The target is a nucleotidyltransferase domain-containing protein from Phycicoccus.

Target sequence: MSARFRARRQQALKVIEHARRWAAGQGDVRACVVVGSYAYNAPRMGSDVDIIIVTEERARYLHDLEFAAGIAPKARLIRSEEWGALTERRVRLPSGLIVEFGIVDPSWCSLPLDPGTEQVLGRACWVLHDDGSVAAALESLPMPPRHPAAGVYGDHLPTGSARGGGGVEPAVASREGSSL

Starting minibinder: MKRPITYEEYRAAFRRAAAAVARGELPSPEDVEIVERAVRELGAEYRKKHGFDPYGFKMLKKEIDALR

The two are predicted to dock like this:
């Protein structure tokens, strides 16, 4: 694995950890989940980080980037796009990392799931924050349980890709205490 | 005009394509075309009636492109 891809992966994991902490502090946020390649452990150098924010107050997320200051600092908006019930806010960080925030209201997780929601969650998701609605949605899936990356390998992505082979190893022995 | 894609044809093609991608394989071009047509033709009216959301295809397409 190249040093450049290792650095990119570390940048993405930092954004994901920031999102987890941020979501826990937001009263309007019912859930925050990573989807896409970082959730199914197949990210590439060009992969974006896909973060869904389920919120009771969509307006907080649609008109500026104030919400993102704690998640993706100094990000610049590339574009906003509508994908049915989901509003995508695509941003670029100074490092060149792309983050796509998907903004939805709680109905996105409502049962019965929209077929698109069903596919996105059923492929893989890394739950960062949840009031129980994402957990309930996952239990409703008509297919066998997906193979969750995070639950198998402990703390964080990335694990090896399902197809890639020489991918990422789980970091099982990341205890600090090393004072160098 | 072309025959409309039915919701059931869309679901079947989508599931086949998603299964192929989950195995790390490219889906058939025919299935991708059916899904693409459905996203265009099953627009806002159909989404309202059946709860269809095109974001799922957007995400599937990203995975397909990454396999190339």
């Amino acid at each position: 694995m190249s040093a450049r891809f290792r650095a990119r992966r570390q940048q993405a994991l930092k954004v994901i950890e920031h999102a987890r902490r941020w979501a826990a502090g937001q009263g309007d946020v019912r859930a925050c989940v990573v989807v896409g390649s970082y959730a199914y452990n197949a990210p590439r150098m060009g992969s974006d980080v896909d973060i869904i924010i389920v919120t009771e107050e969509r307006a907080r997320y649609l008109h500026d980037l104030e919400f993102a200051a704690g998640i993706a600092p100094k990000a610049r908006l590339i574009r906003s796009e509508e994908w049915g019930a989901l509003t995508e806010r695509r941003v670029r960080l100074p490092s060149g990392l792309i983050v796509e925030f998907g903004i939805v209201d709680p109905s996105w997780c409502s049962l019965p799931l929209d077929p698109g929601t069903e596919q996105v969650l059923g492929r893989a998701c890394w739950v960062l924050h949840d009031d129980g609605s994402v957990a309930a949605a996952l239990e409703s899936l008509p297919m066998p349980p997906r193979h969750p990356a995070a639950g198998v390998y402990g703390d964080h992505l990335p694990t090896g890709s399902a197809r890639g082979g020489g991918g990422v190893e789980p970091a099982v022995a990341s205890r600090e205490g090393s004072s160098l | 005009m072309k025959r409309p894609i039915t919701y059931e044809e869309y679901r079947a093609a989508f599931r086949r394509a998603a299964a192929a991608v989950a195995r790390g394989e490219l889906p058939s071009p025919e299935d991708v075309e059916i899904v693409e047509r459905a996203v265009r033709e099953l627009g806002a009216e159909y989404r309202k009636k059946h709860g269809f959301d095109p974001y799922g295809f957007k995400m599937l397409k990203k995975e397909i492109d990454a396999l190339r």

All structures and effects described here come from computer prediction rather than measurement, so real binding may differ.

## Candidate 1: G24M

Binder G24 sits in a loop and has no lasting contact with the target. Engineered into the starting design, our baseline, the G24M mutation is predicted to preserve binding.

Methionine finds no steady partner either, so the extra hydrophobic surface probably has nowhere to be buried. The baseline keeps its glycine.

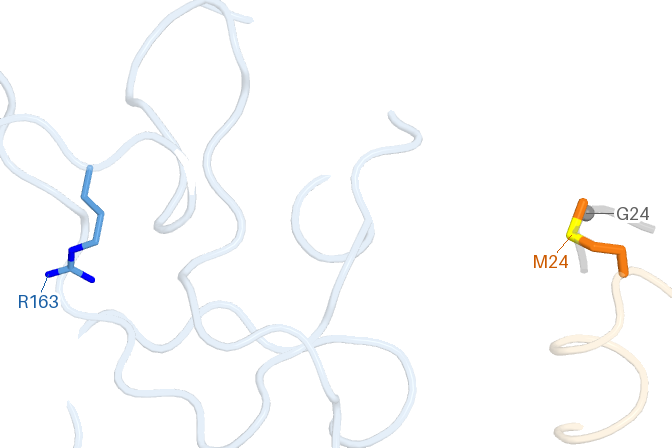
G24M near target R163, with the old residue in gray, the new one in orange and the target in blue. Dashes in these pictures mark polar contacts in a single prediction; some don't hold up in repeat predictions, and the text doesn't count them.

## Candidate 2: F14T

In the binder's first helix, F14 rests against target Q119. With F14T introduced, the predicted affinity for the target falls.

The variant has no reliable docked position, so its contacts can't be read. Threonine is small, polar and a mediocre helix former, and it probably lacks the hydrophobic bulk this spot needs. F14 stays.

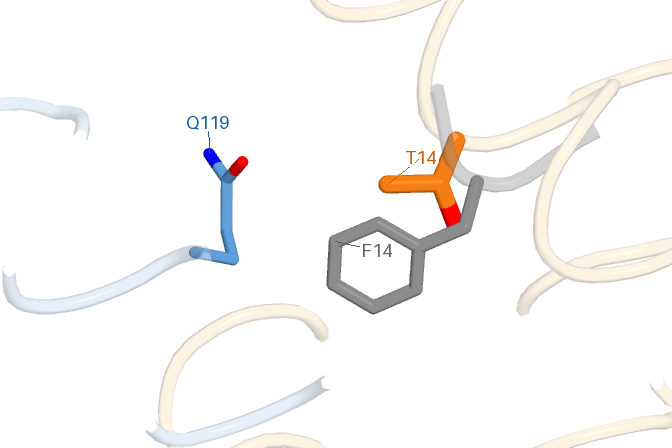
F14T beside target Q119, with the variant overlaid on the earlier design's pose.

## Candidate 3: G51N

Binder G51, in the loop between the second and third helices, only grazes target D114. The G51N variant is predicted to associate with the target more readily than the baseline.

The asparagine hydrogen bonds to the backbone of target S107, and the binder shifts. Binder Y7 leaves target P115 to hydrogen bond with target D114, while binder Y10 both bonds to D114 and leans on it. A short amide suits exposed backbone, and the gain likely reflects this new anchor together with the repositioned tyrosines. G51N joins the baseline.

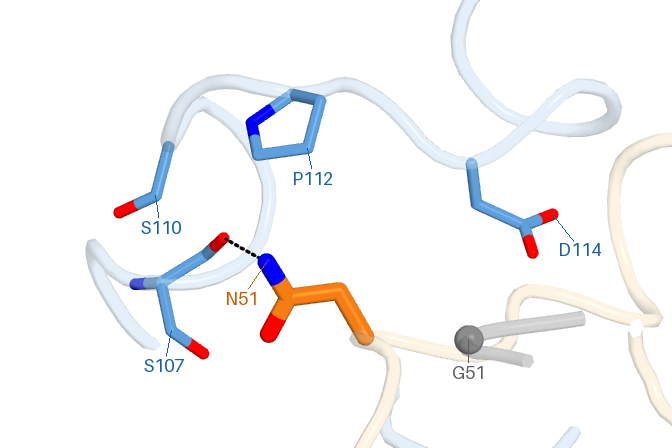
G51N with target S107, S110, P112 and D114.

## Candidate 4: R47E

R47, on the binder's second helix, lies against target G84 and A85. Built into the baseline, the R47E mutation tightens predicted binding.

Glutamate touches only G84, and binder D53 loses its packing against target G116, so the contacts don't explain the gain. The charge reversal may help in a less direct way, but no salt bridge to the target appears. R47E is carried forward.

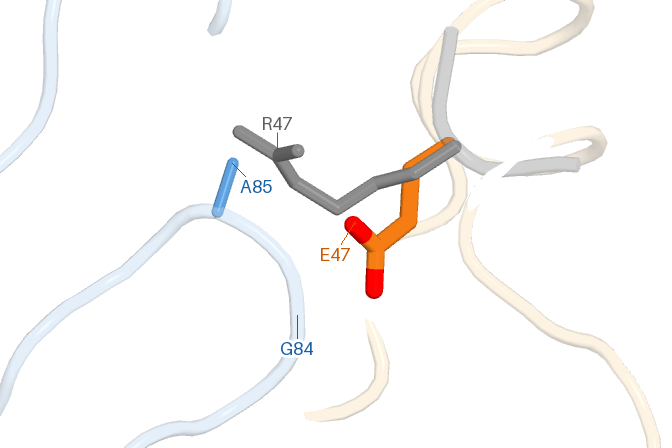
R47E next to target G84 and A85.

## Candidate 5: F52H

F52, in the same binder loop as N51, just brushes target D114. With F52H in place, the computed affinity drops.

Histidine actually touches more, settling against target A85 and W108 while its backbone hydrogen bonds to D114. Binder Y7 returns to target P115, and binder A22 meets target R123. However, binder Y7 and Y10 lose their hydrogen bonds to D114, and binder D53 ends up close to that same negative charge. Lost bonds plus repulsion plausibly outweigh the new packing. The baseline keeps F52.

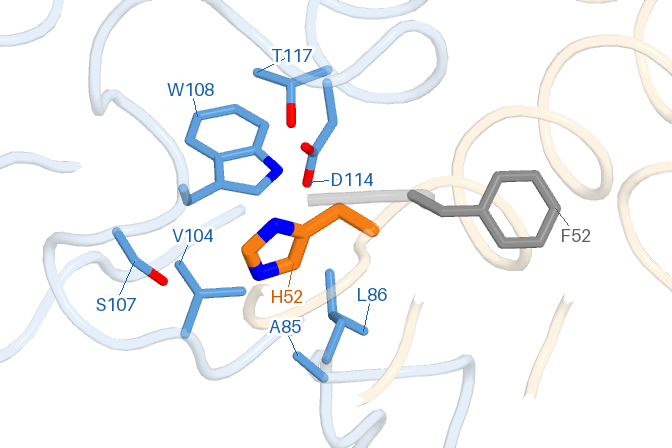
F52H among target A85, W108 and D114, with the old binder overlaid on the new pose.

## Candidate 6: R15A/N51L/K58V

Binder R15, in the first helix, forms a salt bridge with target E118, and binder N51 bonds to the backbone of target S107 and S110. K58, on the binder's third helix, lies against target W83 and pairs with target E88 and E100. The R15A/N51L/K58V variant is expected to associate far less readily than the baseline.

No trustworthy pose emerges. None of the replacement side chains can form a salt bridge or hydrogen bond, which is the likely problem, though the blame can't be divided among them. All three are dropped.

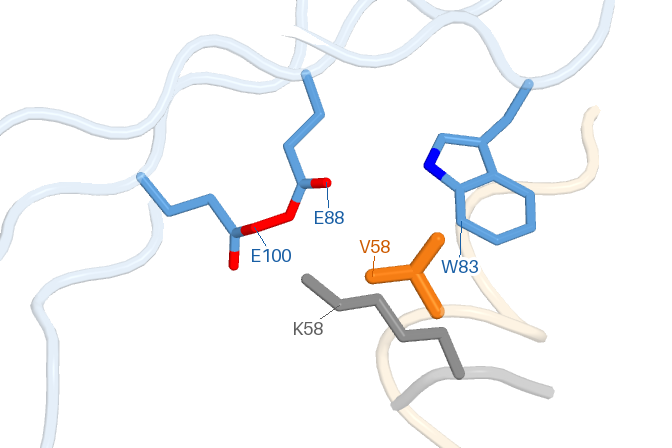
K58V with target W83, E88 and E100.

## Candidate 7: E47K/N51G/M59R

Binder E47 touches target G84, binder N51 holds the backbone of target S107 and S110, and M59 in the binder's third helix sits against target D50 and V120. Added to the baseline, E47K/N51G/M59R is predicted to loosen binding greatly.

Arginine keeps methionine's packing partners and adds a salt bridge to D50, but K47 and G51 hardly reach the target. Binder D53 loses its hydrogen bond and packing with target T117, and binder L60 leaves target Q119. This set undoes both earlier gains, by removing the amide and restoring a positive charge at 47, so M59R may not be at fault. Nothing is kept.

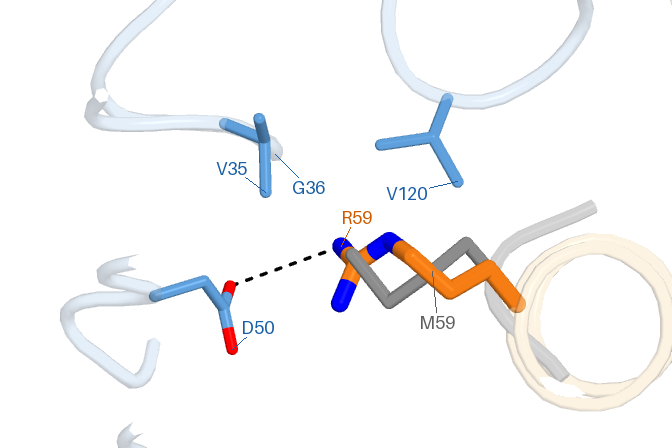
M59R with target V35, G36, D50 and V120.

## Candidate 8: E41D

E41, in the binder's second helix, has no persistent target partner. With E41D introduced, the predicted affinity holds steady.

Aspartate makes no steady contact either. Shortening a side chain away from the interface while keeping its charge apparently matters little, and the baseline is unchanged.

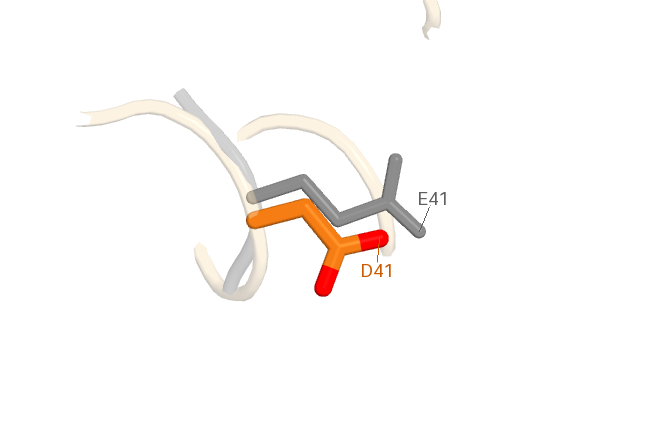
E41D, with no target residue close enough to draw.

## Candidate 9: L42N/Y46F/F57W

L42 and Y46 are in the binder's second helix and F57 is in its third, and none engages the target steadily. The L42N/Y46F/F57W variant is modelled as associating more readily than the baseline.

The new residues don't engage it either. Yet binder N51 gains a hydrogen bond to the backbone of target P112, and binder D53 again rests on target G116. Altered packing within the binder may be seating this loop better, although no single mutation can be credited. All three enter the baseline.

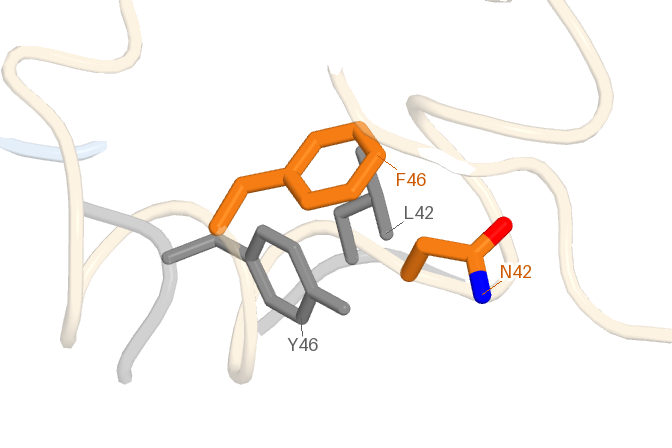
Y46F and L42N, with no target residue near enough to show.

## Candidate 10: K58F

Binder K58 lies along target W83 and forms salt bridges with target E88 and E100. Engineered into the baseline, the K58F mutation sharply loosens predicted binding.

Phenylalanine still packs against W83, but the salt bridges are gone. Binder Y55 picks up a hydrogen bond to E100 while losing target I52, and binder N51 releases target P112. Lysine seems to do two jobs, with its carbon chain covering the tryptophan and its charged tip serving the glutamates. An aromatic ring can only do the first, so K58 stays.

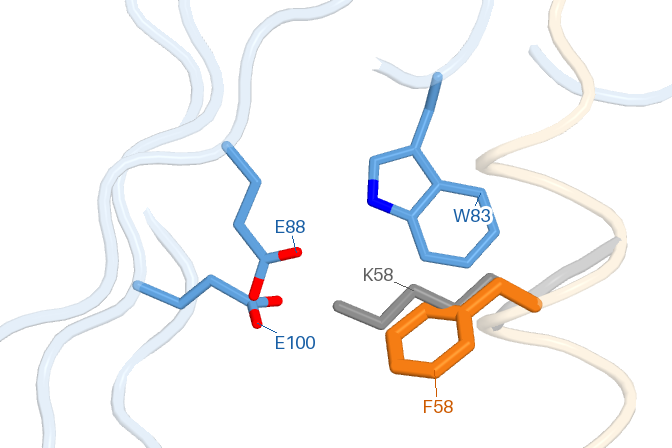
K58F with target W83, E88 and E100.

## Candidate 11: Y10Q

Y10, on the binder's first helix, hydrogen bonds to target D114 and packs against both D114 and P115. With Y10Q introduced, the computed affinity falls steeply.

Glutamine makes no lasting contact. The losses spread, too: binder Y7 no longer bonds to D114, and binder F14 comes off target P115 and G116. Tyrosine offers a ring for the proline and a hydroxyl for the aspartate, which probably holds this side of the helix in place. Y10 is retained.

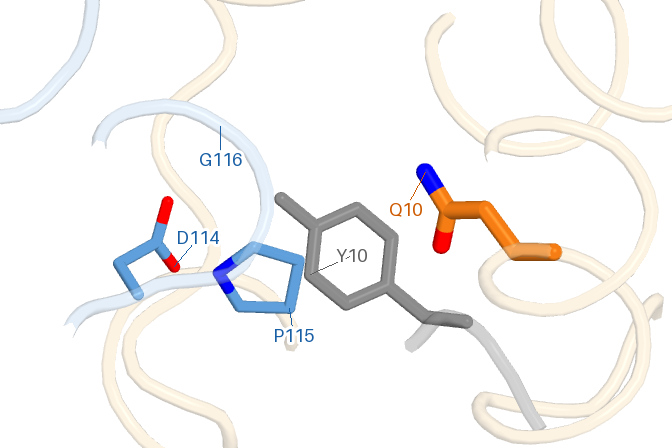
Y10Q near target D114, P115 and G116.

## Candidate 12: D53N/Y55F/K62W

Binder loop residue D53 nestles among target W108, D114, G116 and T117. It hydrogen bonds to W108 and to the side chain and backbone of T117, while its own backbone bonds to D114. On the binder's third helix, Y55 contacts target I52, W83, L86 and V120, and K62 pairs with target D48. The D53N/Y55F/K62W variant is predicted to associate much less readily than the baseline.

N53 keeps the bonds to D114 and the T117 side chain, but loses those to W108 and the T117 backbone. F55 no longer reaches I52, and W62 finds no steady partner. New contacts from binder N51 to target S107 and from binder E63 to target Q119 don't compensate. Aspartate accepts hydrogen bonds on both oxygens, so even asparagine may be a poor substitute, but any of these mutations could contribute. None is kept.

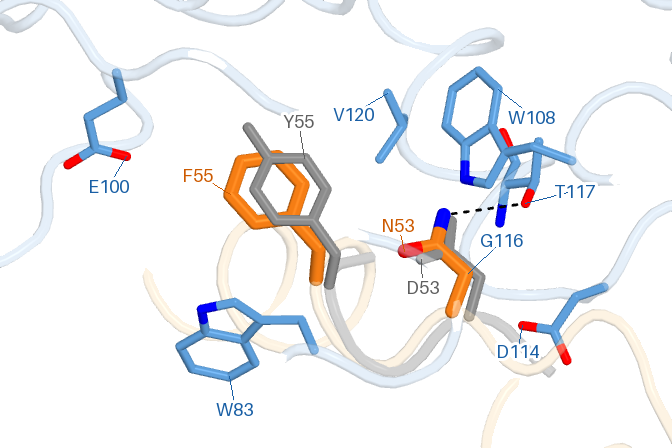
D53N and Y55F with target W83, W108, D114, T117 and V120.

## Candidate 13: F14I/K58F/K62R

Binder F14 covers target P115, G116 and Q119. Binder K58 has its contacts with target W83, E88 and E100, and binder K62 has its salt bridge to target D48. Placed in the baseline, F14I/K58F/K62R is expected to weaken binding severely.

I14 reaches only P115, and F58 again keeps W83 without the salt bridges. R62 pairs with target D48, D50 and E100, while binder D53 loses target G116 and binder Y55 loses target V120. K58F alone already carried a large predicted penalty, so it is the likeliest cause, and the extra pairing by arginine doesn't rescue it. The baseline stands.

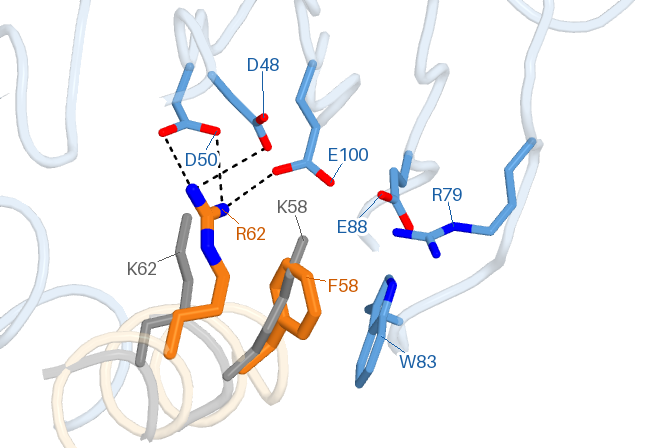
K62R and K58F with target D48, D50, W83, E88 and E100.

## Candidate 14: E47A/K58R/M59F

Binder E47 touches target G84, binder K58 spans target W83, E88 and E100, and binder M59 rests on target D50 and V120. With E47A/K58R/M59F introduced, the modelled affinity declines.

A47 loses touch with the target, whereas F59 keeps methionine's partners and adds target G36. R58 retains the packing and salt bridges, but brings its charge close to target R79 and R90. Some hydrogen bonds appear elsewhere, including binder Y55 to target E100, but Y55 loses target I52 and binder N51 loses target P112. Repulsion at 58 is a plausible cause, as is losing E47. The set is not adopted.

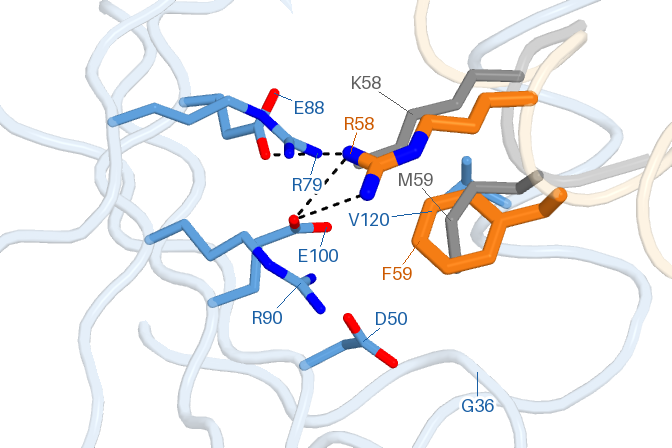
K58R and M59F with target R79, E88, R90, E100, D50 and V120.

## Candidate 15: F14I/A22R/F52Y

Binder F14 lies over target P115, G116 and Q119. A22, further along the binder's first helix, has no steady contact, and binder F52 only skims target D114. The F14I/A22R/F52Y variant is predicted to associate about as readily as the baseline.

I14 again touches only P115. R22 bonds to the backbone of target Q119 and lies against target R123, and Y52 makes a backbone-to-backbone hydrogen bond with target A85. Meanwhile, binder N51 loses its bonds to target S110 and P112. Gains and losses appear to cancel, and a smaller hydrophobic residue at 14 seems tolerable in this company. The baseline is kept.

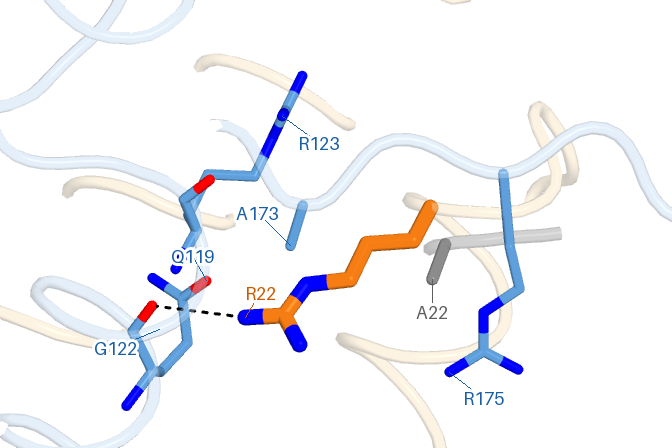
A22R near target Q119, G122 and R123.

## The best design

Candidate 9 is the best overall. It carries L42N/Y46F/R47E/G51N/F57W and is predicted to bind far better than the starting design, with a confidently modelled interface.

Final sequence: MKRPITYEEYRAAFRRAAAAVARGELPSPEDVEIVERAVRENGAEFEKKHNFDPYGWKMLKKEIDALR

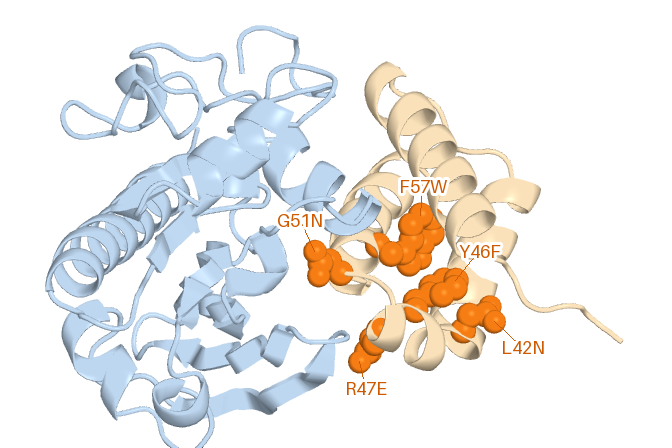
The final complex, with the target in pale blue, the binder in pale orange and the side chains that differ from the start as orange spheres.

## What this target wants

On the binder's first helix, the predictions favor tyrosines at 7 and 10 to hydrogen bond with target D114, a bulky hydrophobic residue at 14 over target P115, and R15 opposite target E118. In the binder loop, they favor asparagine at 51 for the target backbone around S110 and P112, and aspartate at 53 for target W108 and T117. Just before that loop, glutamate is preferred over arginine at 47.

On the third helix, the favored design sets P54, Y55 and M59 against the largely hydrophobic patch of target I52, W83, L86 and V120. Lysine at 58 serves target W83, E88 and E100 together, while binder K62 and E63 pair with target D48 and R123. Several of these binder residues were changed only in combination or not at all, so their individual importance is less certain.

The predictions argue against an uncharged residue at 58, glutamine at 10, threonine at 14, histidine at 52 and giving up the amide at 51. New contacts tend not to pay off when they disturb the hydrogen bonds around the target stretch from S107 to T117.